Mutations in a nanobody against a calcineurin-like phosphoesterase

The target was a calcineurin-like phosphoesterase domain-containing protein from a Chloroflexota bacterium.

Target sequence: MHKTLVVGDIHGCYAEFQDLLDRAALGAGDRIVAVGDIVDRGPESPRVLEFFRERPNAATIMGNHERKHVRAFRGAIPPAPSQVIARAQIGDIDYPGAVEWMAGLPRALDLPDALIVHGFWEPGVALEDQRDVVLIGTMTGETYIEDNYPRPWWANYDGDKPLIVGHHNYTKTDAPLIYADRVYGIDTGCVYGGALTGLILPDFRIVSVPSRGDHWAALKAQSIRSGLIDPE

Starting nanobody, numbered sequentially rather than by an antibody scheme: QVQLVESGGGLVQPGGRLRLSCAASGFFFEVFDMQWYRQSPGTERELVAAISSGGGRTDYGDSVKGRFTISRDNAKTTVYLEMNSLKPEDTATYYCSAKKFRRNYWGRGTQVTVSS

Predicted structure:
């Protein structure tokens, strides 16, 4: 029986991701799934990208940060500072291929033990009919859910299997959100100095490692000093 | 361990139909682009059909457009090639392929023979 490690928002925190893999002690047939937002804000987005691009037993869904890279590259939006920095880390030669890869990412993964979605869920709607902006967790999708359904949104989840999401640190602590046996919010703010959290399926066992620091604060300050991005 | 196992090949008359299947295991099938290639003796392997990981894009070699249809079933981790109006020149070993970034995985192939 193979295990699956589902990993919260990595945001380029490659060192913590390796720490988490060591803690999880996965075997050769085991799987690794990220909830999206594997790039931006952290020190090593290219290494995290390479990990998920290269390994046959590793996969990610699209988070709002992967979507922003695609949209910025295609001219639909200006890139935010975190995308400017991640593009510089990846480099001009590799960046178009990285964006193409991100554009092909699925919006959800329907695993035997759980459904994996980055952002939100609209109750009463089948997976195939869910809005992309809701599943990915864009600002438009978040507003749509908040305007049309009772809060908190996870209390409305009506699917047949547990839902695992990222996107927000709902507890505002190093601990994941756990709503009964139904919804698991596993973004615990690693890139901001919190923790990197995983769930090991099928047992839903929580594993976590501490963040090594506020990576975004450090990287942003460095990038302003170097002239790569402007001060806020 | 990545495995791709083709089936459904065989001997068929010109104008006939066949449905090839490729059962996949040992990887996250849902995030791979999938392809069918074919090779006749003395030729190079050629692309027959491709389907994106989400299923929304398909592509076909010029000689099979309008006659062959690629599809995928992510729940069954299987790729299909529906072959209609078969011709003697379609005779080949057909290979299933999975591609992710720099990695290609290949099945062992299934023989399709179209003869009058």
């Amino acid at each position: 029986m193979h295990k699956t490690l589902v990993v919260g928002d990595i945001h380029g925190c490659y060192a913590e991701f390796q720490d988490l893999l060591d803690r999880a002690a996965l075997g050769a047939g085991d799987r690794i799934v990220a909830v999206g937002d594997i790039v931006d804000r952290g020190p090593e987005s290219p290494r995290v990208l390479e990990f998920f691009r290269e390994r046959p037993n590793a996969a990610t869904i699209m988070g709002n940060h992967e979507r922003k890279h695609v949209r910025a590259f295609r001219g639909a939006i200006p890139p935010a500072p975190s995308q400017v920095i991640a593009r510089a880390q990846i480099g001009d030669i590799d960046y178009p291929g990285a964006v193409e890869w991100m554009a092909g990412l699925p919006r959800a993964l329907d695993l035997p033990d759980a459904l994996i979605v980055h952002g939100f869920w609209e109750p009463g709607v089948a997976l195939e009919d869910q809005r992309d902006v809701v599943l990915i967790g864009t600002m438009t999708g978040e507003t749509y859910i908040e305007d049309n359904y009772p809060r908190p949104w996870w209390a409305n989840y009506d699917g047949d299997k547990p839902l695992i999401v990222g996107h927000h640190n709902y507890t505002k602590t190093d601990a994941p959100l756990i709503y009964a046996d139904r919804v698991y919010g596993i973004d615990t703010g690693c890139v901001y100095g919190g923790a990197l959290t995983g769930l090991i399926l099928p047992d839903f066992r929580i594993v976590s490692v501490p963040s090594r620091g506020d990576h975004w604060a450090a990287l942003k300050a460095q990038s302003i000093r170097s002239g790569l991005i402007d001060p806020e | 361990q990545v495995q791709l196992v083709e089936s459904g090949g065989g001997l068929v008359q010109p104008g006939g139909r066949l449905r090839l299947s490729c059962a996949a295991s040992g990887f996250f099938f849902e995030v791979f682009d999938m392809q069918w290639y074919r090779q006749s003796p003395g030729t190079e392997r050629e692309l027959v059909a491709a389907i994106s990981s989400g299923g929304g894009r398909t592509d076909y070699g010029d000689s099979v457009k309008g006659r062959f249809t690629i599809s995928r079933d992510n729940a069954k981790t299987t790729v299909y090639l529906e072959m209609n109006s078969l011709k003697p020149e379609d005779t080949a070993t057909y290979y299933c392929s999975a591609k992710k970034f720099r990695r290609n995985y290949w099945g062992r192939g299934t023989q399709v023979t179209v003869s009058s």

All structures and effects of mutations were computed, and none was measured experimentally.

The first candidate, E30D in CDR1, was predicted to be neutral. The starting nanobody could not be placed reliably on the target, and the shorter Asp30 found no lasting partner there. The mutation was not kept.

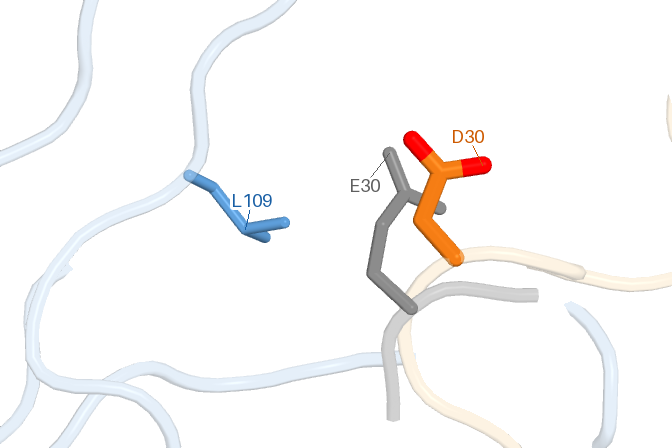
E30D near target Leu109, with the old side chain in gray, the new one in orange and the target in blue. Only one of the repeated predictions is pictured each time, with dashes for its possible hydrogen bonds; the text counts only contacts that most of the models share.

F28H, also in CDR1, ranked lower than the start. A smaller, more polar ring replaced a hydrophobic one, but neither design had a dependable binding mode from which to trace the loss.

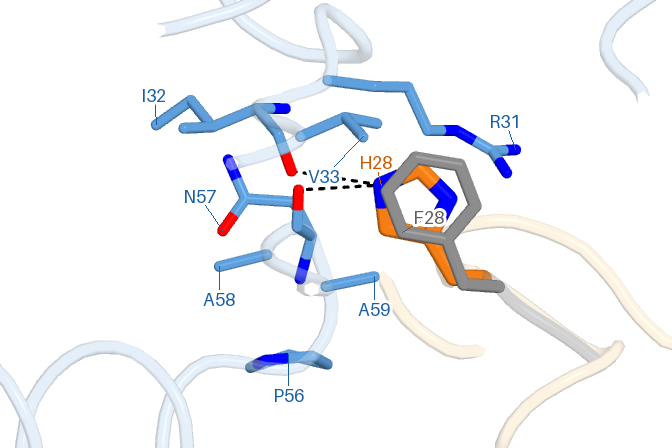
F28H with target Arg31 to Val33 and Pro56 to Ala59.

Combining R57H in CDR2 with K100E and F101P in CDR3 was predicted to be deleterious relative to the start. The set removed positive charge and constrained the CDR3 backbone. Its placement stayed uncertain, and no single mutation could be blamed.

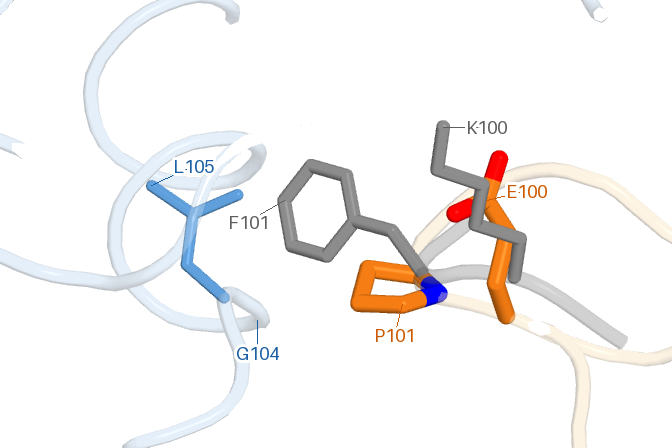
K100E and F101P near target Gly104 and Leu105, with the old binder laid onto the new pose.

The candidate carrying F32P in CDR1 and F101L in CDR3 was expected to be a weaker binder than the start. Each loop gave up an aromatic ring, though there were no trustworthy contacts to explain the result.

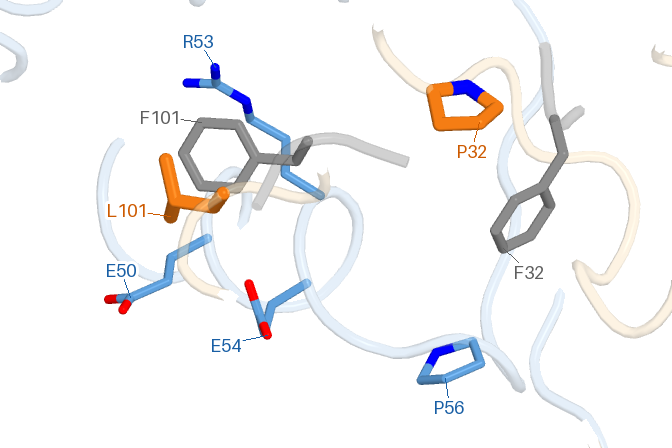
F101L and F32P with target Glu50, Arg53, Glu54 and Pro56.

F27Y and F32Y in CDR1, together with S53N in CDR2, ranked about level with the start. The added hydroxyls and amide left the binding mode unresolved, and the starting sequence remained the best design so far.

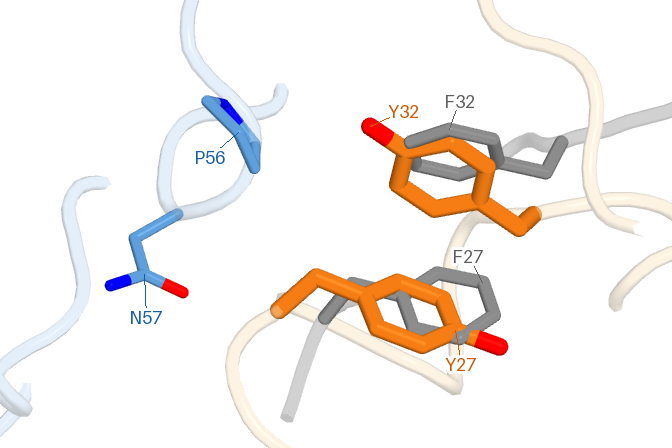
F27Y and F32Y beside target Pro56 and Asn57.

F27I in CDR1 was predicted to stabilize the complex. The nanobody now took a defined position, with Ile27 against Pro56 in a target loop. Its neighbor Phe28 lay among target Arg31, Val33, Asn57, Ala58, Ala59 and Leu111 and formed a main-chain hydrogen bond with Pro56, while binder Glu30 made a salt bridge to target Arg31. Isoleucine suits the nonpolar ring of proline, but so does phenylalanine, so this contact did not explain the gain. The candidate became the best design so far.

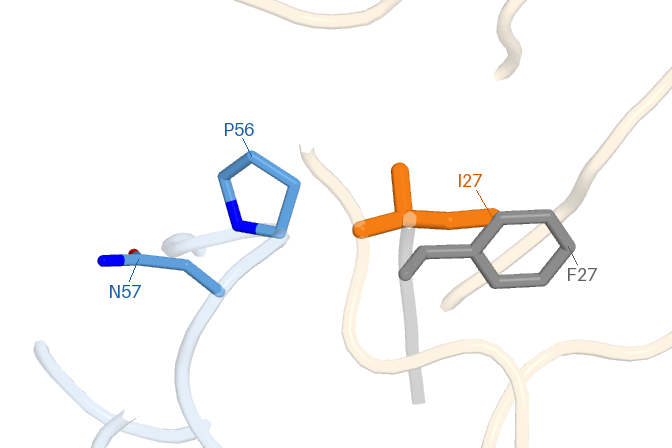
F27I beside target Pro56 and Asn57.

Adding F28I and E30F in CDR1 and Y105A in CDR3 was predicted to be strongly deleterious. These mutations removed the well-surrounded Phe28 ring, the charge that paired with target Arg31, and the Tyr105 ring that had rested on target Pro56. The defined binding mode disappeared, and any of these losses could have contributed.

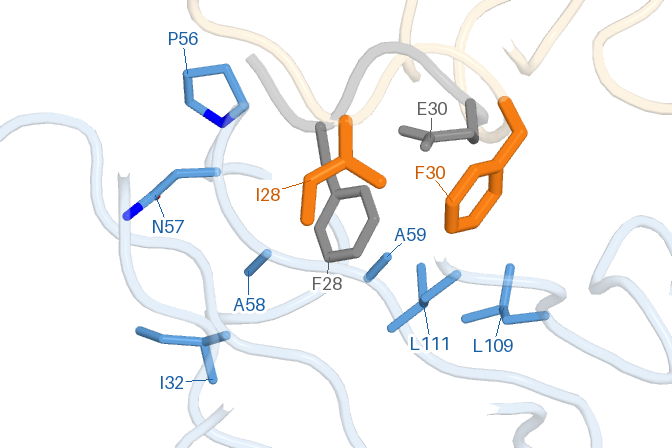
F28I and E30F with target Ile32, Pro56 to Ala59, Leu109 and Leu111.

V31W in CDR1 ranked far below the F27I design. Binder Val31 had sat against Ala59 on a target strand, whereas the tryptophan variant had no reliable placement. The indole was probably too bulky for a site that accommodated valine.

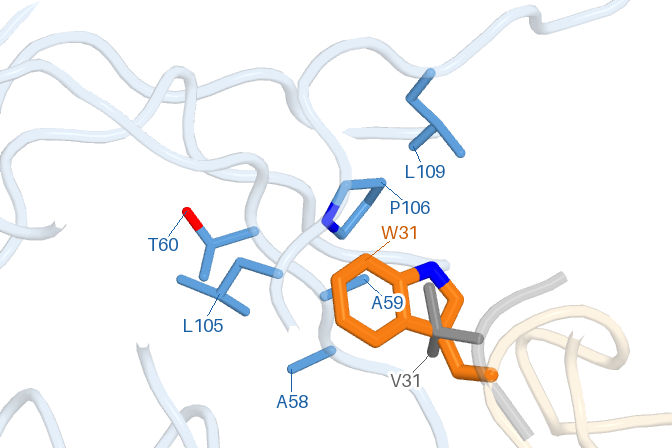
V31W with target Ala58 to Thr60, Leu105, Pro106 and Leu109.

F28T alone was expected to reduce affinity sharply. The broad contact of binder Phe28 around target Val33, Ala59 and Leu111 gave way to an unresolved complex. Together with the histidine result, this suggested that the patch needed a large hydrophobic ring. The F27I design stayed in place.

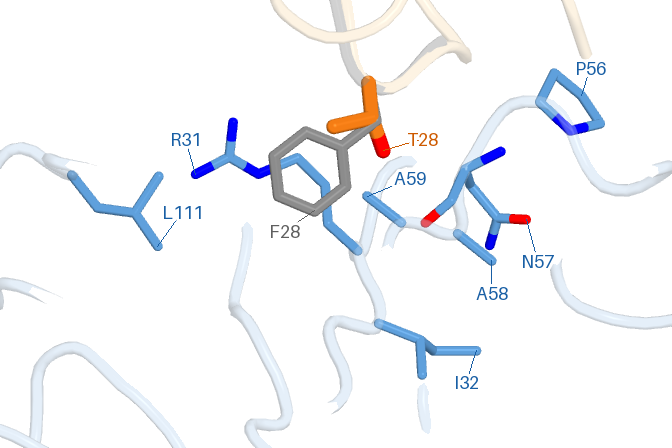
F28T laid onto the earlier design's pose, with target Arg31, Ile32, Pro56 to Ala59 and Leu111.

K100Y in CDR3 was predicted to be beneficial. Lys100 had leaned on target Arg53 and hydrogen-bonded to the backbone of target Phe52, Arg55 and Ala58, while Tyr100 only grazed target Phe52, Trp101 and Leu105. Elsewhere, binder Glu30 reached target Leu111, binder Val31 reached target Leu109, and binder Phe101 left target Arg53 and Glu54. The gain may therefore have come from a shift toward the hydrophobic strand residues more than from the tyrosine's own contacts. K100Y was carried forward.

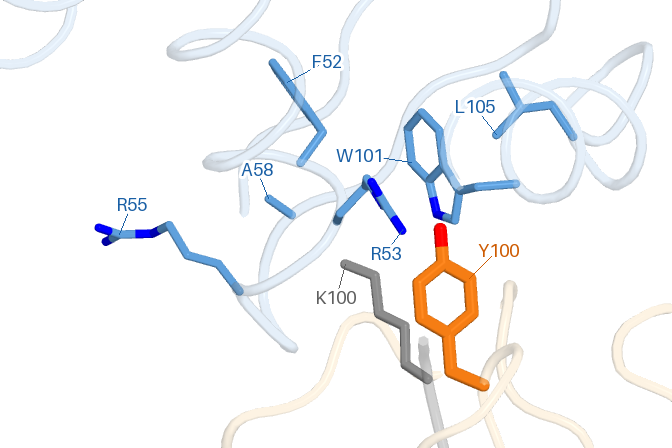
K100Y with target Phe52, Arg53, Arg55, Ala58, Trp101 and Leu105.

With F32Y added in CDR1, the design ranked higher again. Phe32 had rested against target Pro56, and Tyr32 touched it only lightly, so the contacts offered no clear reason. The best design so far now held F27I, F32Y and K100Y.

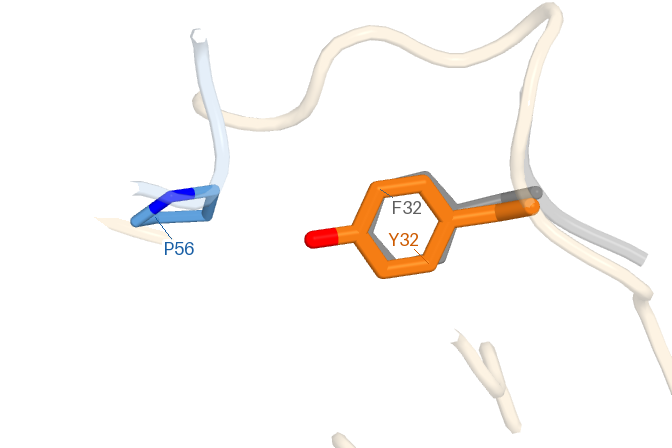
F32Y beside target Pro56.

On this background, E30D was predicted to destabilize the complex greatly. Asp30 kept the salt bridge to target Arg31 but lost the contact that glutamate had made with target Leu111, and binder Phe28 lost touch with target Thr4. In this setting, a side chain shorter by one methylene may have paired with the arginine only at the cost of nearby packing. Glu30 was retained.

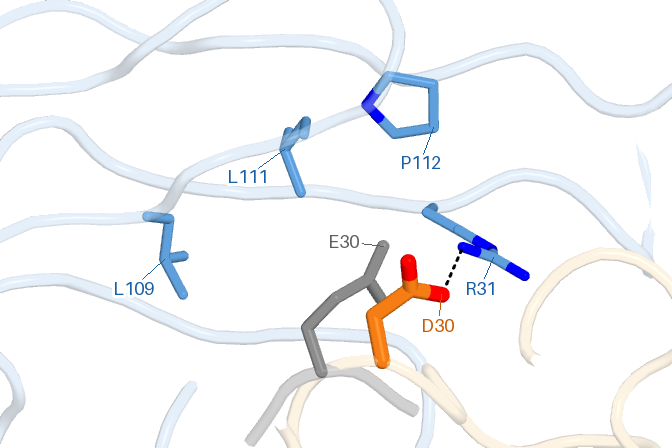
E30D with target Arg31, Leu109, Leu111 and Pro112.

The E30L candidate was expected to be a much weaker binder than the best design so far. Leucine might have suited target Leu111, but it could not replace the salt bridge to target Arg31, and the nanobody no longer had a settled position. The negative charge therefore appeared important.

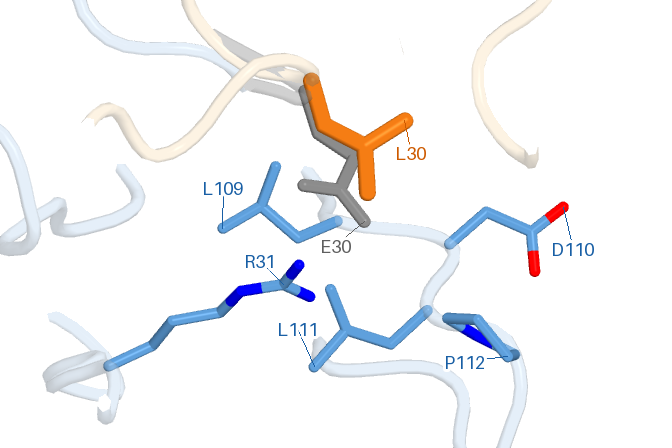
E30L with target Arg31 and Leu109 to Pro112.

I27F and E30D in CDR1, combined with R103F in CDR3, were expected to enhance affinity. The restored Phe27 lay on target Pro56 as isoleucine had, and this time Asp30 kept both the salt bridge to target Arg31 and the contact with target Leu111. Arg103 had formed a salt bridge with target Glu54, whereas Phe103 spread across target Arg53, Glu54, Arg55 and Pro56.

Other binder residues adjusted too. Tyr32 gained a hydrogen bond to the backbone of target Pro56, framework Ala75 met target Pro112, Phe101 traded target Glu100 for Gly104, and Phe28 lost target Thr4. Broader packing by Phe103 may have outweighed the lost ion pair and helped aspartate fit, but no candidate isolated its effect. All three mutations were kept.

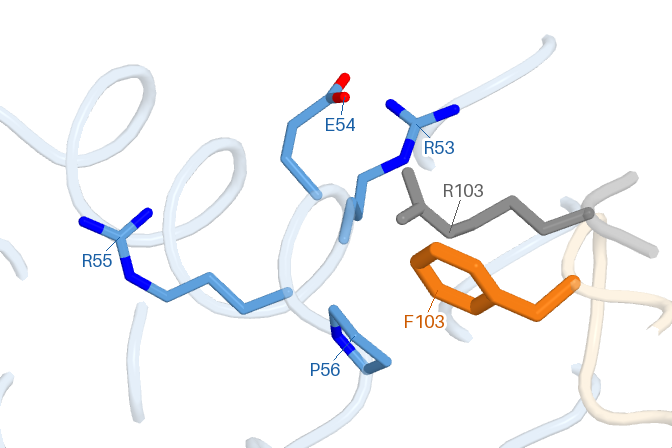
R103F with target Arg53, Glu54, Arg55 and Pro56.

S53G and G54I in CDR2 together ranked higher than that design. Neither position had made a persistent contact before. Gly53 still made none, but Ile54 lay against Pro106 in a target loop. The new hydrophobic contact plausibly extended the interface, perhaps helped by a flexible glycine next to it, although the two effects were not separated. Both mutations were kept.

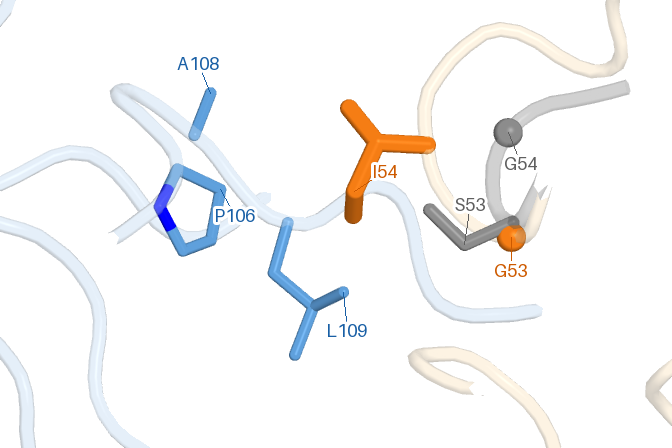
G54I and S53G with target Pro106, Ala108 and Leu109.

This candidate was the best overall, ranking far above the start with a confidently predicted interface. It carried E30D, F32Y, S53G, G54I, K100Y and R103F, with position 27 back at phenylalanine.

Final sequence: QVQLVESGGGLVQPGGRLRLSCAASGFFFDVYDMQWYRQSPGTERELVAAISGIGGRTDYGDSVKGRFTISRDNAKTTVYLEMNSLKPEDTATYYCSAKYFRFNYWGRGTQVTVSS

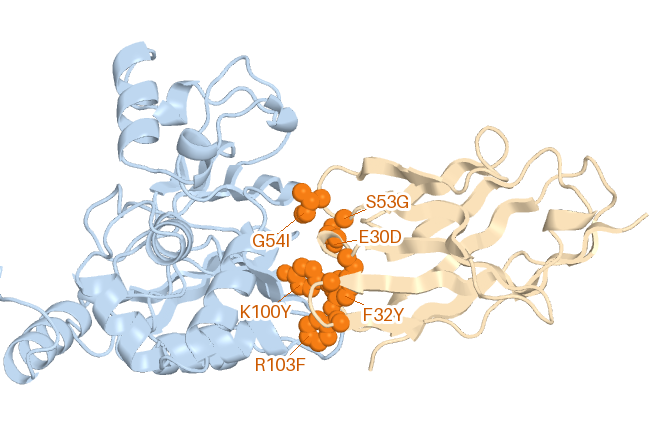
The whole final complex, with the target in pale blue, the binder in pale orange and the side chains that differ from the start as orange spheres.

Against this target, the predictions favored a largely hydrophobic interface centered on CDR1. They called for phenylalanine at binder position 28 to cover the patch around target Val33, Ala59, Leu109 and Leu111, and a compact nonpolar residue such as valine at position 31. Position 30 did best as an acid that paired with target Arg31 while also touching Leu111, and whether aspartate managed both depended on the rest of the binder. Target Pro56 was the other focus, surrounded by binder Val2, Phe27, Phe103 and Tyr105 and hydrogen-bonded through its backbone to Tyr32 and the Phe28 main chain.

Toward the edges, the favored design placed Ile54 on target Pro106 and Phe101 on target Trp101, Gly104 and Leu105. Binder Arg102 paired with target Glu54, though it sat near the like charge of target Arg53. Tyrosine was preferred to lysine at position 100 despite making little contact. The predictions argued against a smaller or more polar residue at position 28, an uncharged hydrophobic one at 30 and a bulky one at 31.